Researcher: The surface this antibody Fv covers spans two helical stretches, a strand near the N-terminus and a short loop of a hotdog domain-containing protein from Nocardiaceae.

The target sequence is: MYRATLPLTHRPARDGSAVEAAHVPAYLALELASQAWADALSHASAGRLTAMDVMIVNVTSNFSRELLVGVADVEVSVTKVGRSSFSVDVAIDQHGERAALASFTLVRVVDGSASALTEDHRRVLDTLR

The starting binder is: VH: QVQLQESGPGLVKPSETLSLTCTVSGFFDKNAVIHWVRQAPGKGLEWLGVITLFGLTIYNTPFTSRLTISVDTSKNQFSLKLSSVTAADTAVYYCARSRSFPLDHWGQGTLVTVSS VL: EIVLTQSPDFQSVTPKEKVTITCRASQSVDLFLHWYQQKPDQSPKLLIKHAITLESGIPSRFSGSGSGTDFTLTINSLEAEDAATYYCQQYYGYPLTFGQGTKLEIK

In silico complex, binder last:
Amino acid sequence: MYRATLPLTHRPARDGSAVEAAHVPAYLALELASQAWADALSHASAGRLTAMDVMIVNVTSNFSRELLVGVADVEVSVTKVGRSSFSVDVAIDQHGERAALASFTLVRVVDGSASALTEDHRRVLDTLR
Amino acid sequence: QVQLQESGPGLVKPSETLSLTCTVSGFFDKNAVIHWVRQAPGKGLEWLGVITLFGLTIYNTPFTSRLTISVDTSKNQFSLKLSSVTAADTAVYYCARSRSFPLDHWGQGTLVTVSS
Amino acid sequence: EIVLTQSPDFQSVTPKEKVTITCRASQSVDLFLHWYQQKPDQSPKLLIKHAITLESGIPSRFSGSGSGTDFTLTINSLEAEDAATYYCQQYYGYPLTFGQGTKLEIK
């Protein structure tokens, strides 16, 4: 599995001003989760499997604590590997406590079509189990 | 705690092949990758390439014709070979690990001098 | 290739002063910018990861800021042991690249 500490911050308001709320909305946590699995794939494959190679076809999530501005600890694990698809879990912790779990199903895409995972892809995904 | 140690000959003749080994000990994640970085005397850091535990590599562009990075997983050893060396290849050679992008563990480095 | 340009190349500083080192990327590297300290005759040591996050065990007088193309390493209240060369490094794209380094010396 892949572990990192990433910033969790607001986007600026429409007028460009800073958002000052301490709590982070759930959709920004899902953005962090997507960055986390994209980072995990790119790093583990030395750039040979990236977010540009896949399409999200399903996301489910559970938010068990409110998320706060600051940093979050993320953990990315591959849970299932199919012919052209695979599943990843992204756990988001803050201050040693689980705040969110997001599960993604990803499909490898070449020129707009689902394409079988290569043997190298399968080796990369195995390192992330 | 992971530890990295470079080893190899300190002196290599021009036109020959520089050959180094990085031995990794301690805890090691399967998704970690090993980088080679060098530093000519009095100069900055130059990235050479990276390898995964199962042998996927990327090399820095100037080195693609001369550089081979390989792994022997049974020994937790990573090898660097640089062919056709010149005095410009004189440097301290480091191996370094990354788990989540930053190079968070470095070996102590080994000086290789290219001289006749 | 992504070029990182540090400033200054060299600075002679007095203990307890604040020191600021900049790193500018030739294109956006998002937050994939890391800082290393290299003391004489030693290997580089990770200080700051992902532009802003202090590595475990690094003194709190070190901090990082920035994103995209402009990044800053700050040392608040310089200590004598901070005499070293500092490098920024990007891992946004291959090849990985380092800045040319900033050497700090104690007056």

HC and LC mark the binder's heavy and light chains, each numbered sequentially.

Modeller: All structures and binding effects here are computed, not measured, and may be mistaken.

Researcher: Take HC serine 100 to proline, in CDR-H3, where the serine rests against target Tyr2 and Ala4. Is that a stronger binder, a weaker one, or no change?

Modeller: A far weaker one, by prediction, with no reliable pose. Proline restricts the backbone and removes its amide hydrogen, which may distort the loop. The starting design remains the current lead.

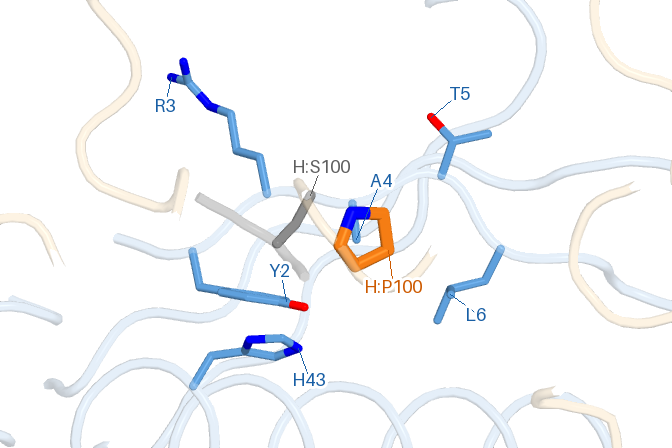
HC serine 100 to proline, old side chain gray and new orange, with target residues including Tyr2, Ala4 and His43 in blue. In every panel, a dashed line is a polar contact in that particular model; a bond that most other predictions lack is treated as absent in the text.

Researcher: HC Ser98, in the same loop, hydrogen-bonds to target His43. Should I worry about changing serine 98 to asparagine?

Modeller: Yes, binding is predicted to worsen sharply. The binder cannot be placed with confidence, but the longer amide may not fit where the small hydroxyl meets the histidine.

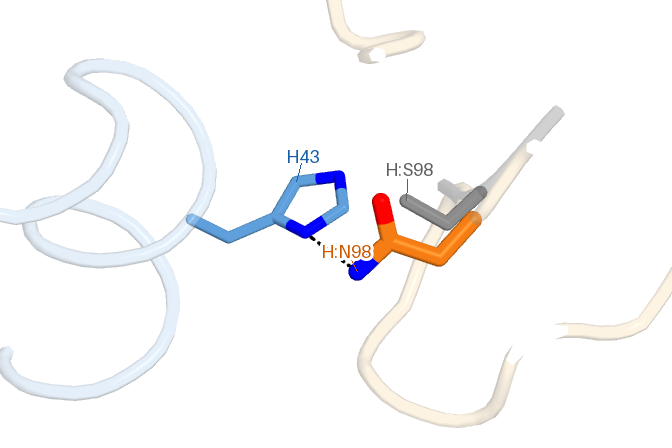
HC serine 98 to asparagine, with target His43.

Researcher: In CDR-L3, LC Tyr94 lies against target Ala46. Does tyrosine 94 to isoleucine strengthen or weaken the complex?

Modeller: It greatly weakens the modelled complex, leaving no trustworthy pose to inspect. Perhaps a flat ring covers this target loop in a way that a shorter, branched side chain cannot.

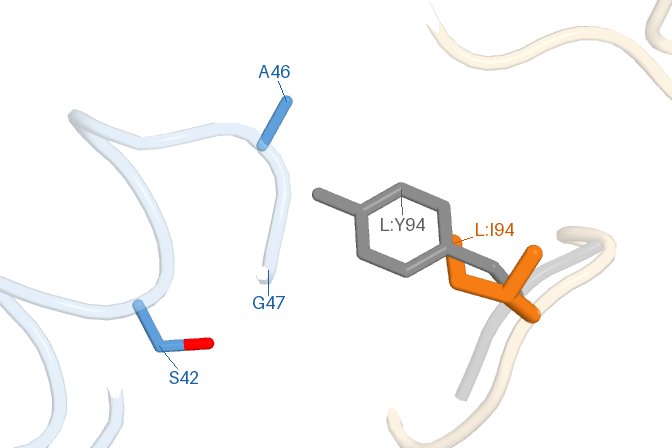
LC tyrosine 94 to isoleucine, overlaid on the earlier design's pose, with target Ser42, Ala46 and Gly47.

Researcher: HC Arg99 in CDR-H3 sits near another positive charge, target Arg3. True or false: arginine 99 to alanine weakens binding.

Modeller: False; predicted binding barely shifts. Alanine only grazes target Tyr2 and His43. Any repulsion between the arginines seems to cost little, and the substitution is not kept.

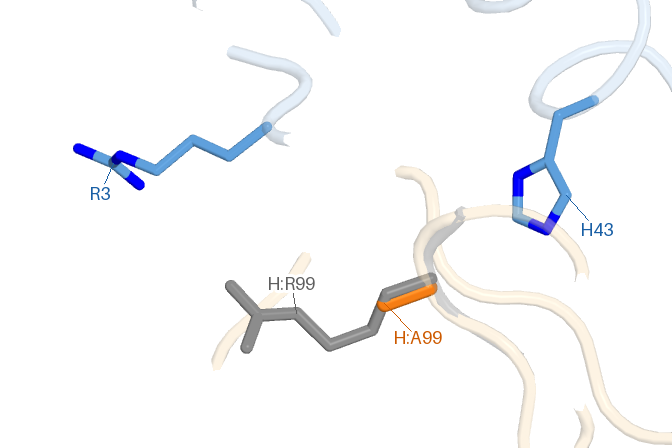
HC arginine 99 to alanine, with target Arg3 and His43.

Researcher: HC Phe54 in CDR-H2 contacts Arg123, Val124 and Thr127 on a target helix. After phenylalanine 54 to isoleucine, how well does the variant bind?

Modeller: Better than before, the prediction says, and it becomes the current lead. Isoleucine stays against target Arg123 and Val124 and adds a backbone hydrogen bond to Arg123. HC Thr52 gains contact with target Ala46, and HC Leu56 with target Ser45, while LC Tyr91 leaves target His43. The smaller side chain may let CDR-H2 settle closer.

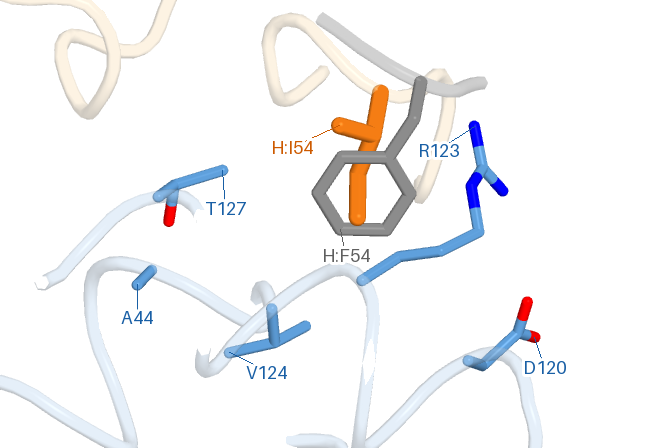
HC phenylalanine 54 to isoleucine, with target Arg123, Val124 and Thr127.

Researcher: In this lead, HC Asn31 of CDR-H1 hydrogen-bonds to the target's Met1 backbone and touches its Leu128. What is the net effect of asparagine 31 to tyrosine?

Modeller: Essentially no net effect is predicted. Tyrosine hydrogen-bonds to the target backbone at Met1 and Arg3 and lies against its Met1, Tyr2 and Leu128, and LC Tyr91 regains target His43. The contacts don't explain why nothing is gained. Asparagine stays.

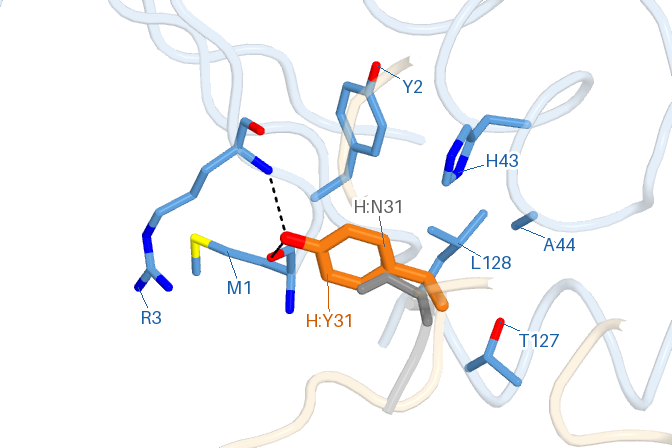
HC asparagine 31 to tyrosine, with target Met1, Tyr2, Arg3 and Leu128.

Researcher: LC His50 in CDR-L2 touches target Leu6 and Pro7. Where does histidine 50 to alanine belong: stronger, weaker or unchanged?

Modeller: About unchanged, as modelled, so the lead keeps histidine. Alanine still meets target Pro7, which suggests that the lost contact with Leu6 contributes little.

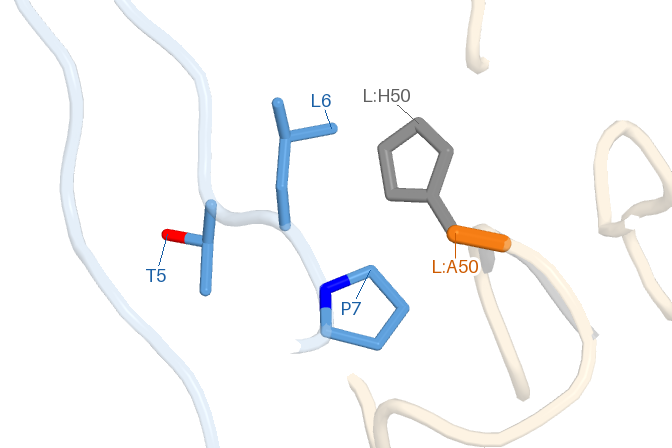
LC histidine 50 to alanine, with target Thr5, Leu6 and Pro7.

Researcher: HC Ser98 now hydrogen-bonds to target His43 through both backbone and side chain. Is serine 98 to glutamine cause for concern?

Modeller: Yes, expected binding falls steeply, and no dependable pose emerges. Glutamine and asparagine can both form hydrogen bonds, so polarity alone appears insufficient. Serine's small size probably matters here.

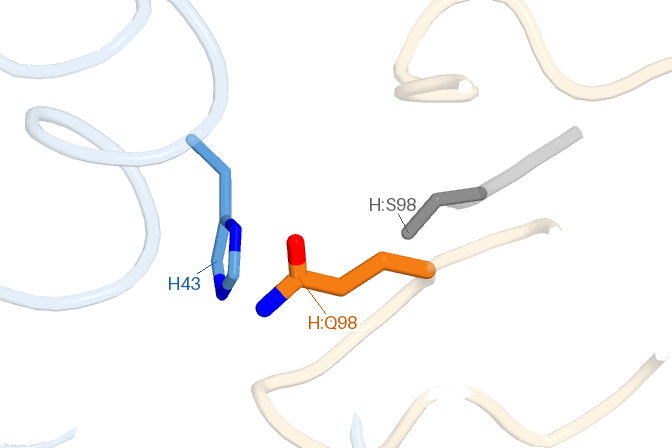
HC serine 98 to glutamine, with target His43.

Researcher: HC serine 100 to phenylalanine replaces the residue lying against target Tyr2 and Ala4. Does that strengthen the complex or weaken it?

Modeller: It is predicted to weaken it severely. The pose is too uncertain to assign contacts, but the ring may crowd the target strand. Together with proline, this suggests a site suited to a small residue that leaves the backbone unconstrained.

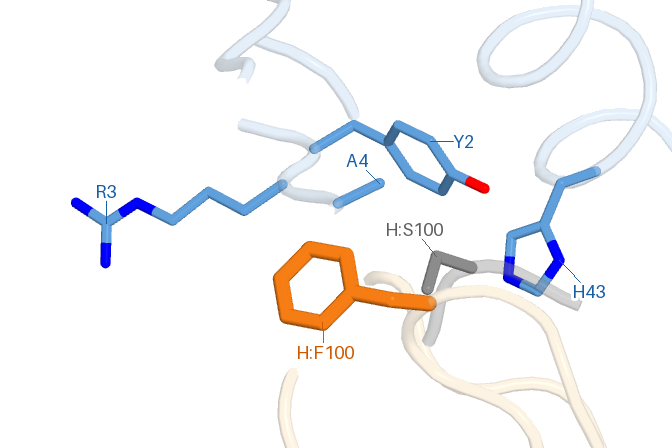
HC serine 100 to phenylalanine, with target Tyr2, Arg3, Ala4 and His43.

Researcher: Its neighbour, HC Phe101, covers target Asp39, Ser42 and His43. True or false: phenylalanine 101 to isoleucine makes a weaker binder.

Modeller: False; computed binding hardly moves, and the lead stands. Isoleucine reaches only target Asp39, and HC Ser98 loses its backbone hydrogen bond to target His43. The ring's broader coverage appears dispensable.

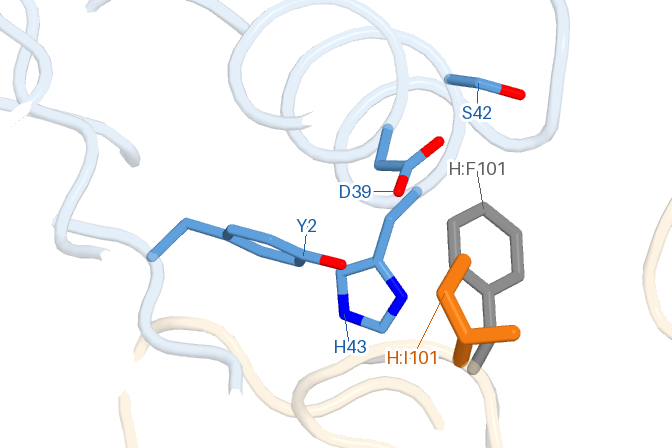
HC phenylalanine 101 to isoleucine, with target Asp39, Ser42 and His43.

Researcher: HC Ile58 in CDR-H2 just brushes target Ala46 and Arg48. How does binding look after isoleucine 58 to asparagine?

Modeller: It is expected to be better, and this variant becomes the current lead, retaining HC Ile54. Asparagine sits against target Ala46 and hydrogen-bonds to its backbone, although HC Ser98 loses its backbone bond to target His43. An amide probably suits the loop's exposed backbone, to which a hydrocarbon offers no polar partner.

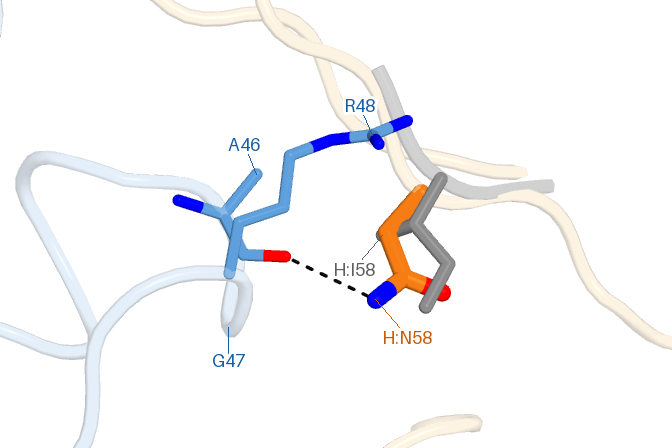
HC isoleucine 58 to asparagine, with target Ala46, Gly47 and Arg48.

Researcher: HC Ile54 contacts target Arg123 and Val124, with a backbone hydrogen bond to the arginine. What is the net result of isoleucine 54 to tryptophan?

Modeller: A net loss in predicted binding, so isoleucine stays. Tryptophan touches target Arg123 and Thr127 but gives up Val124 and the hydrogen bond. Phenylalanine lacks that bond too, so aromatic bulk may hold the loop away from the helix.

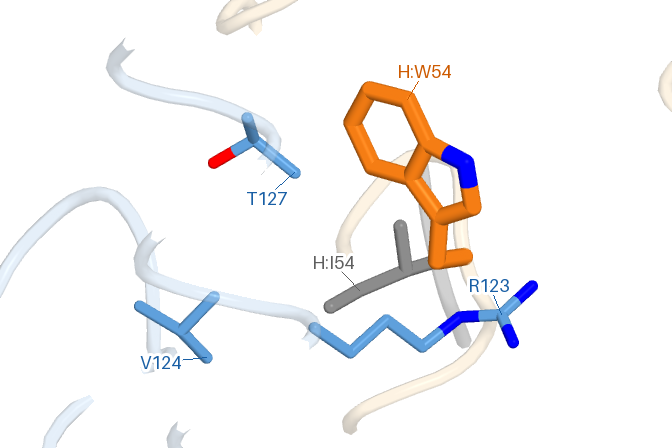
HC isoleucine 54 to tryptophan, with target Arg123, Val124 and Thr127.

Researcher: In the current lead, HC Asn31 makes a backbone hydrogen bond to target His43. Would you class asparagine 31 to leucine as stronger, weaker or no change?

Modeller: No real change in the prediction. Leucine keeps that bond and adds contacts with target Met1, Tyr2, Thr127 and Leu128, while HC Leu56 reaches target Asp120. Extra packing here apparently earns little, and leucine is not carried forward.

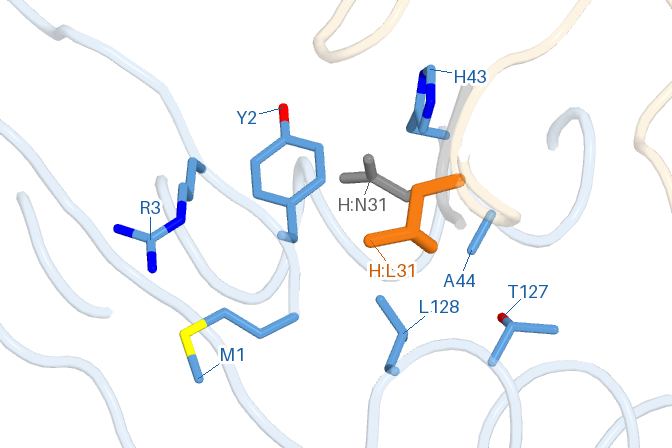
HC asparagine 31 to leucine, with target Met1, Tyr2, His43, Thr127 and Leu128.

Researcher: HC Phe101 currently rests on target Asp39 and His43. Should phenylalanine 101 to valine worry me?

Modeller: No, it seems to leave modelled binding alone, and the lead is unchanged. Valine makes no lasting target contact, and HC Thr52 loses target Ser45, but HC Ser100 gains a hydrogen bond to the target's Arg3 backbone. That may compensate, or the ring may simply add little, as the isoleucine variant suggests.

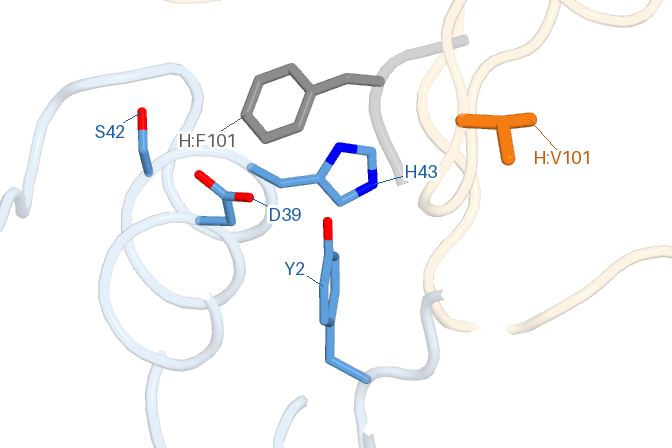
HC phenylalanine 101 to valine, with target Asp39, Ser42 and His43.

Researcher: HC asparagine 31 to isoleucine again alters the residue whose backbone bonds to target His43. Is the complex strengthened or weakened?

Modeller: Neither, according to the prediction, so asparagine remains. Isoleucine preserves the bond and touches target Tyr2, His43 and Leu128, while HC Arg99 comes near the like-charged target Arg3. With tyrosine and leucine also neutral, this position looks permissive.

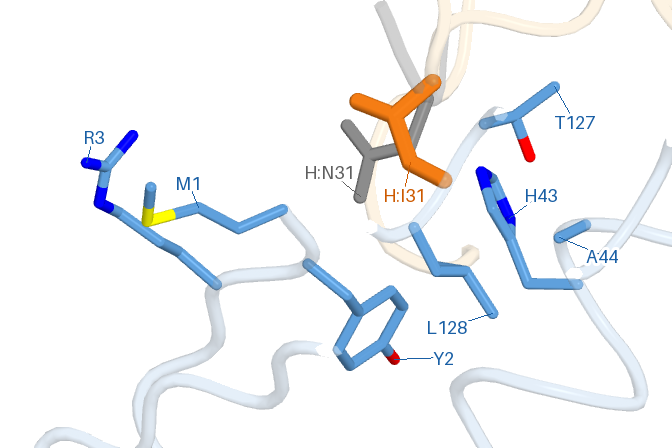
HC asparagine 31 to isoleucine, with target Tyr2, His43 and Leu128.

Researcher: LC Phe32 in CDR-L1 now lies against target Gln35. True or false: phenylalanine 32 to lysine weakens binding.

Modeller: False, it is predicted to bind more strongly, and it becomes the current lead. Lysine forms a salt bridge with target Asp39. HC Ser98 gains backbone and side-chain hydrogen bonds to target His43, while HC Asn31 and HC Arg99 lose their backbone bonds to it. The likely benefit is a positive partner for the aspartate, which phenylalanine cannot supply.

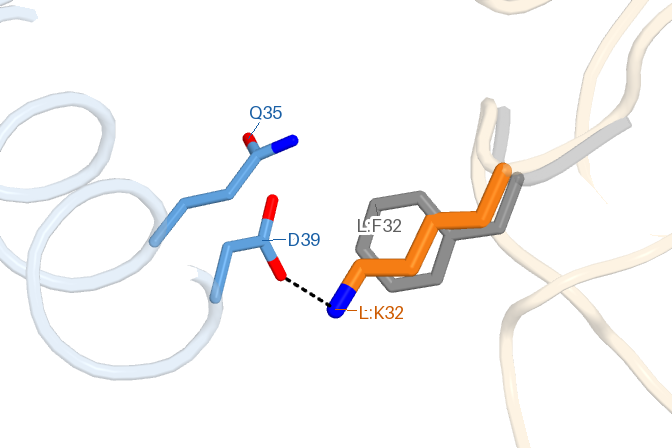
LC phenylalanine 32 to lysine, with target Gln35 and Asp39.

Researcher: Which design comes out best overall?

Modeller: The one combining HC phenylalanine 54 to isoleucine, HC isoleucine 58 to asparagine and LC phenylalanine 32 to lysine. It is predicted to bind far better than the start, with a confidently modelled interface.

Its sequence is: VH: QVQLQESGPGLVKPSETLSLTCTVSGFFDKNAVIHWVRQAPGKGLEWLGVITLIGLTNYNTPFTSRLTISVDTSKNQFSLKLSSVTAADTAVYYCARSRSFPLDHWGQGTLVTVSS VL: EIVLTQSPDFQSVTPKEKVTITCRASQSVDLKLHWYQQKPDQSPKLLIKHAITLESGIPSRFSGSGSGTDFTLTINSLEAEDAATYYCQQYYGYPLTFGQGTKLEIK

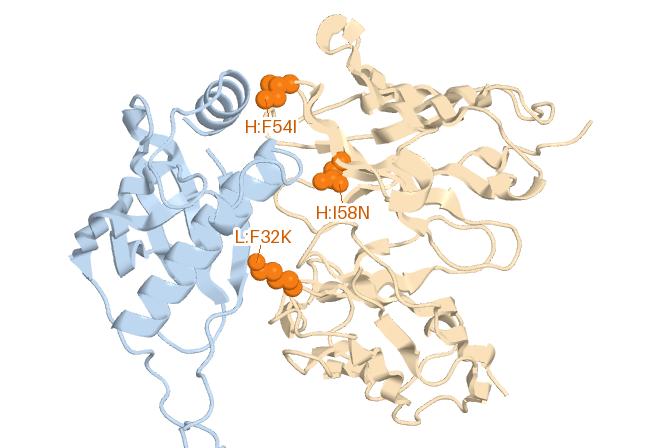
The final complex, target pale blue and binder pale orange, with side chains that differ from the start as orange spheres.

Researcher: So what does this target want from a binder?

Modeller: The predictions favor a branched aliphatic residue at HC 54 against target Arg123 and Val124, an amide at HC 58 for the target's Ala46 backbone, and a positive charge at LC 32 facing target Asp39. They also favor keeping the small HC Ser98 at target His43, HC Ser100 beside target Tyr2 and Ala4, and the ring of LC Tyr94 over target Ala46 and Gly47.

They argue against amides at HC 98, proline or phenylalanine at HC 100, isoleucine at LC 94 and aromatic bulk at HC 54. HC 31, HC 99, HC 101 and LC 50 tolerate the substitutions tried, even as contacts come and go, so touching more of the target does not by itself improve predicted binding.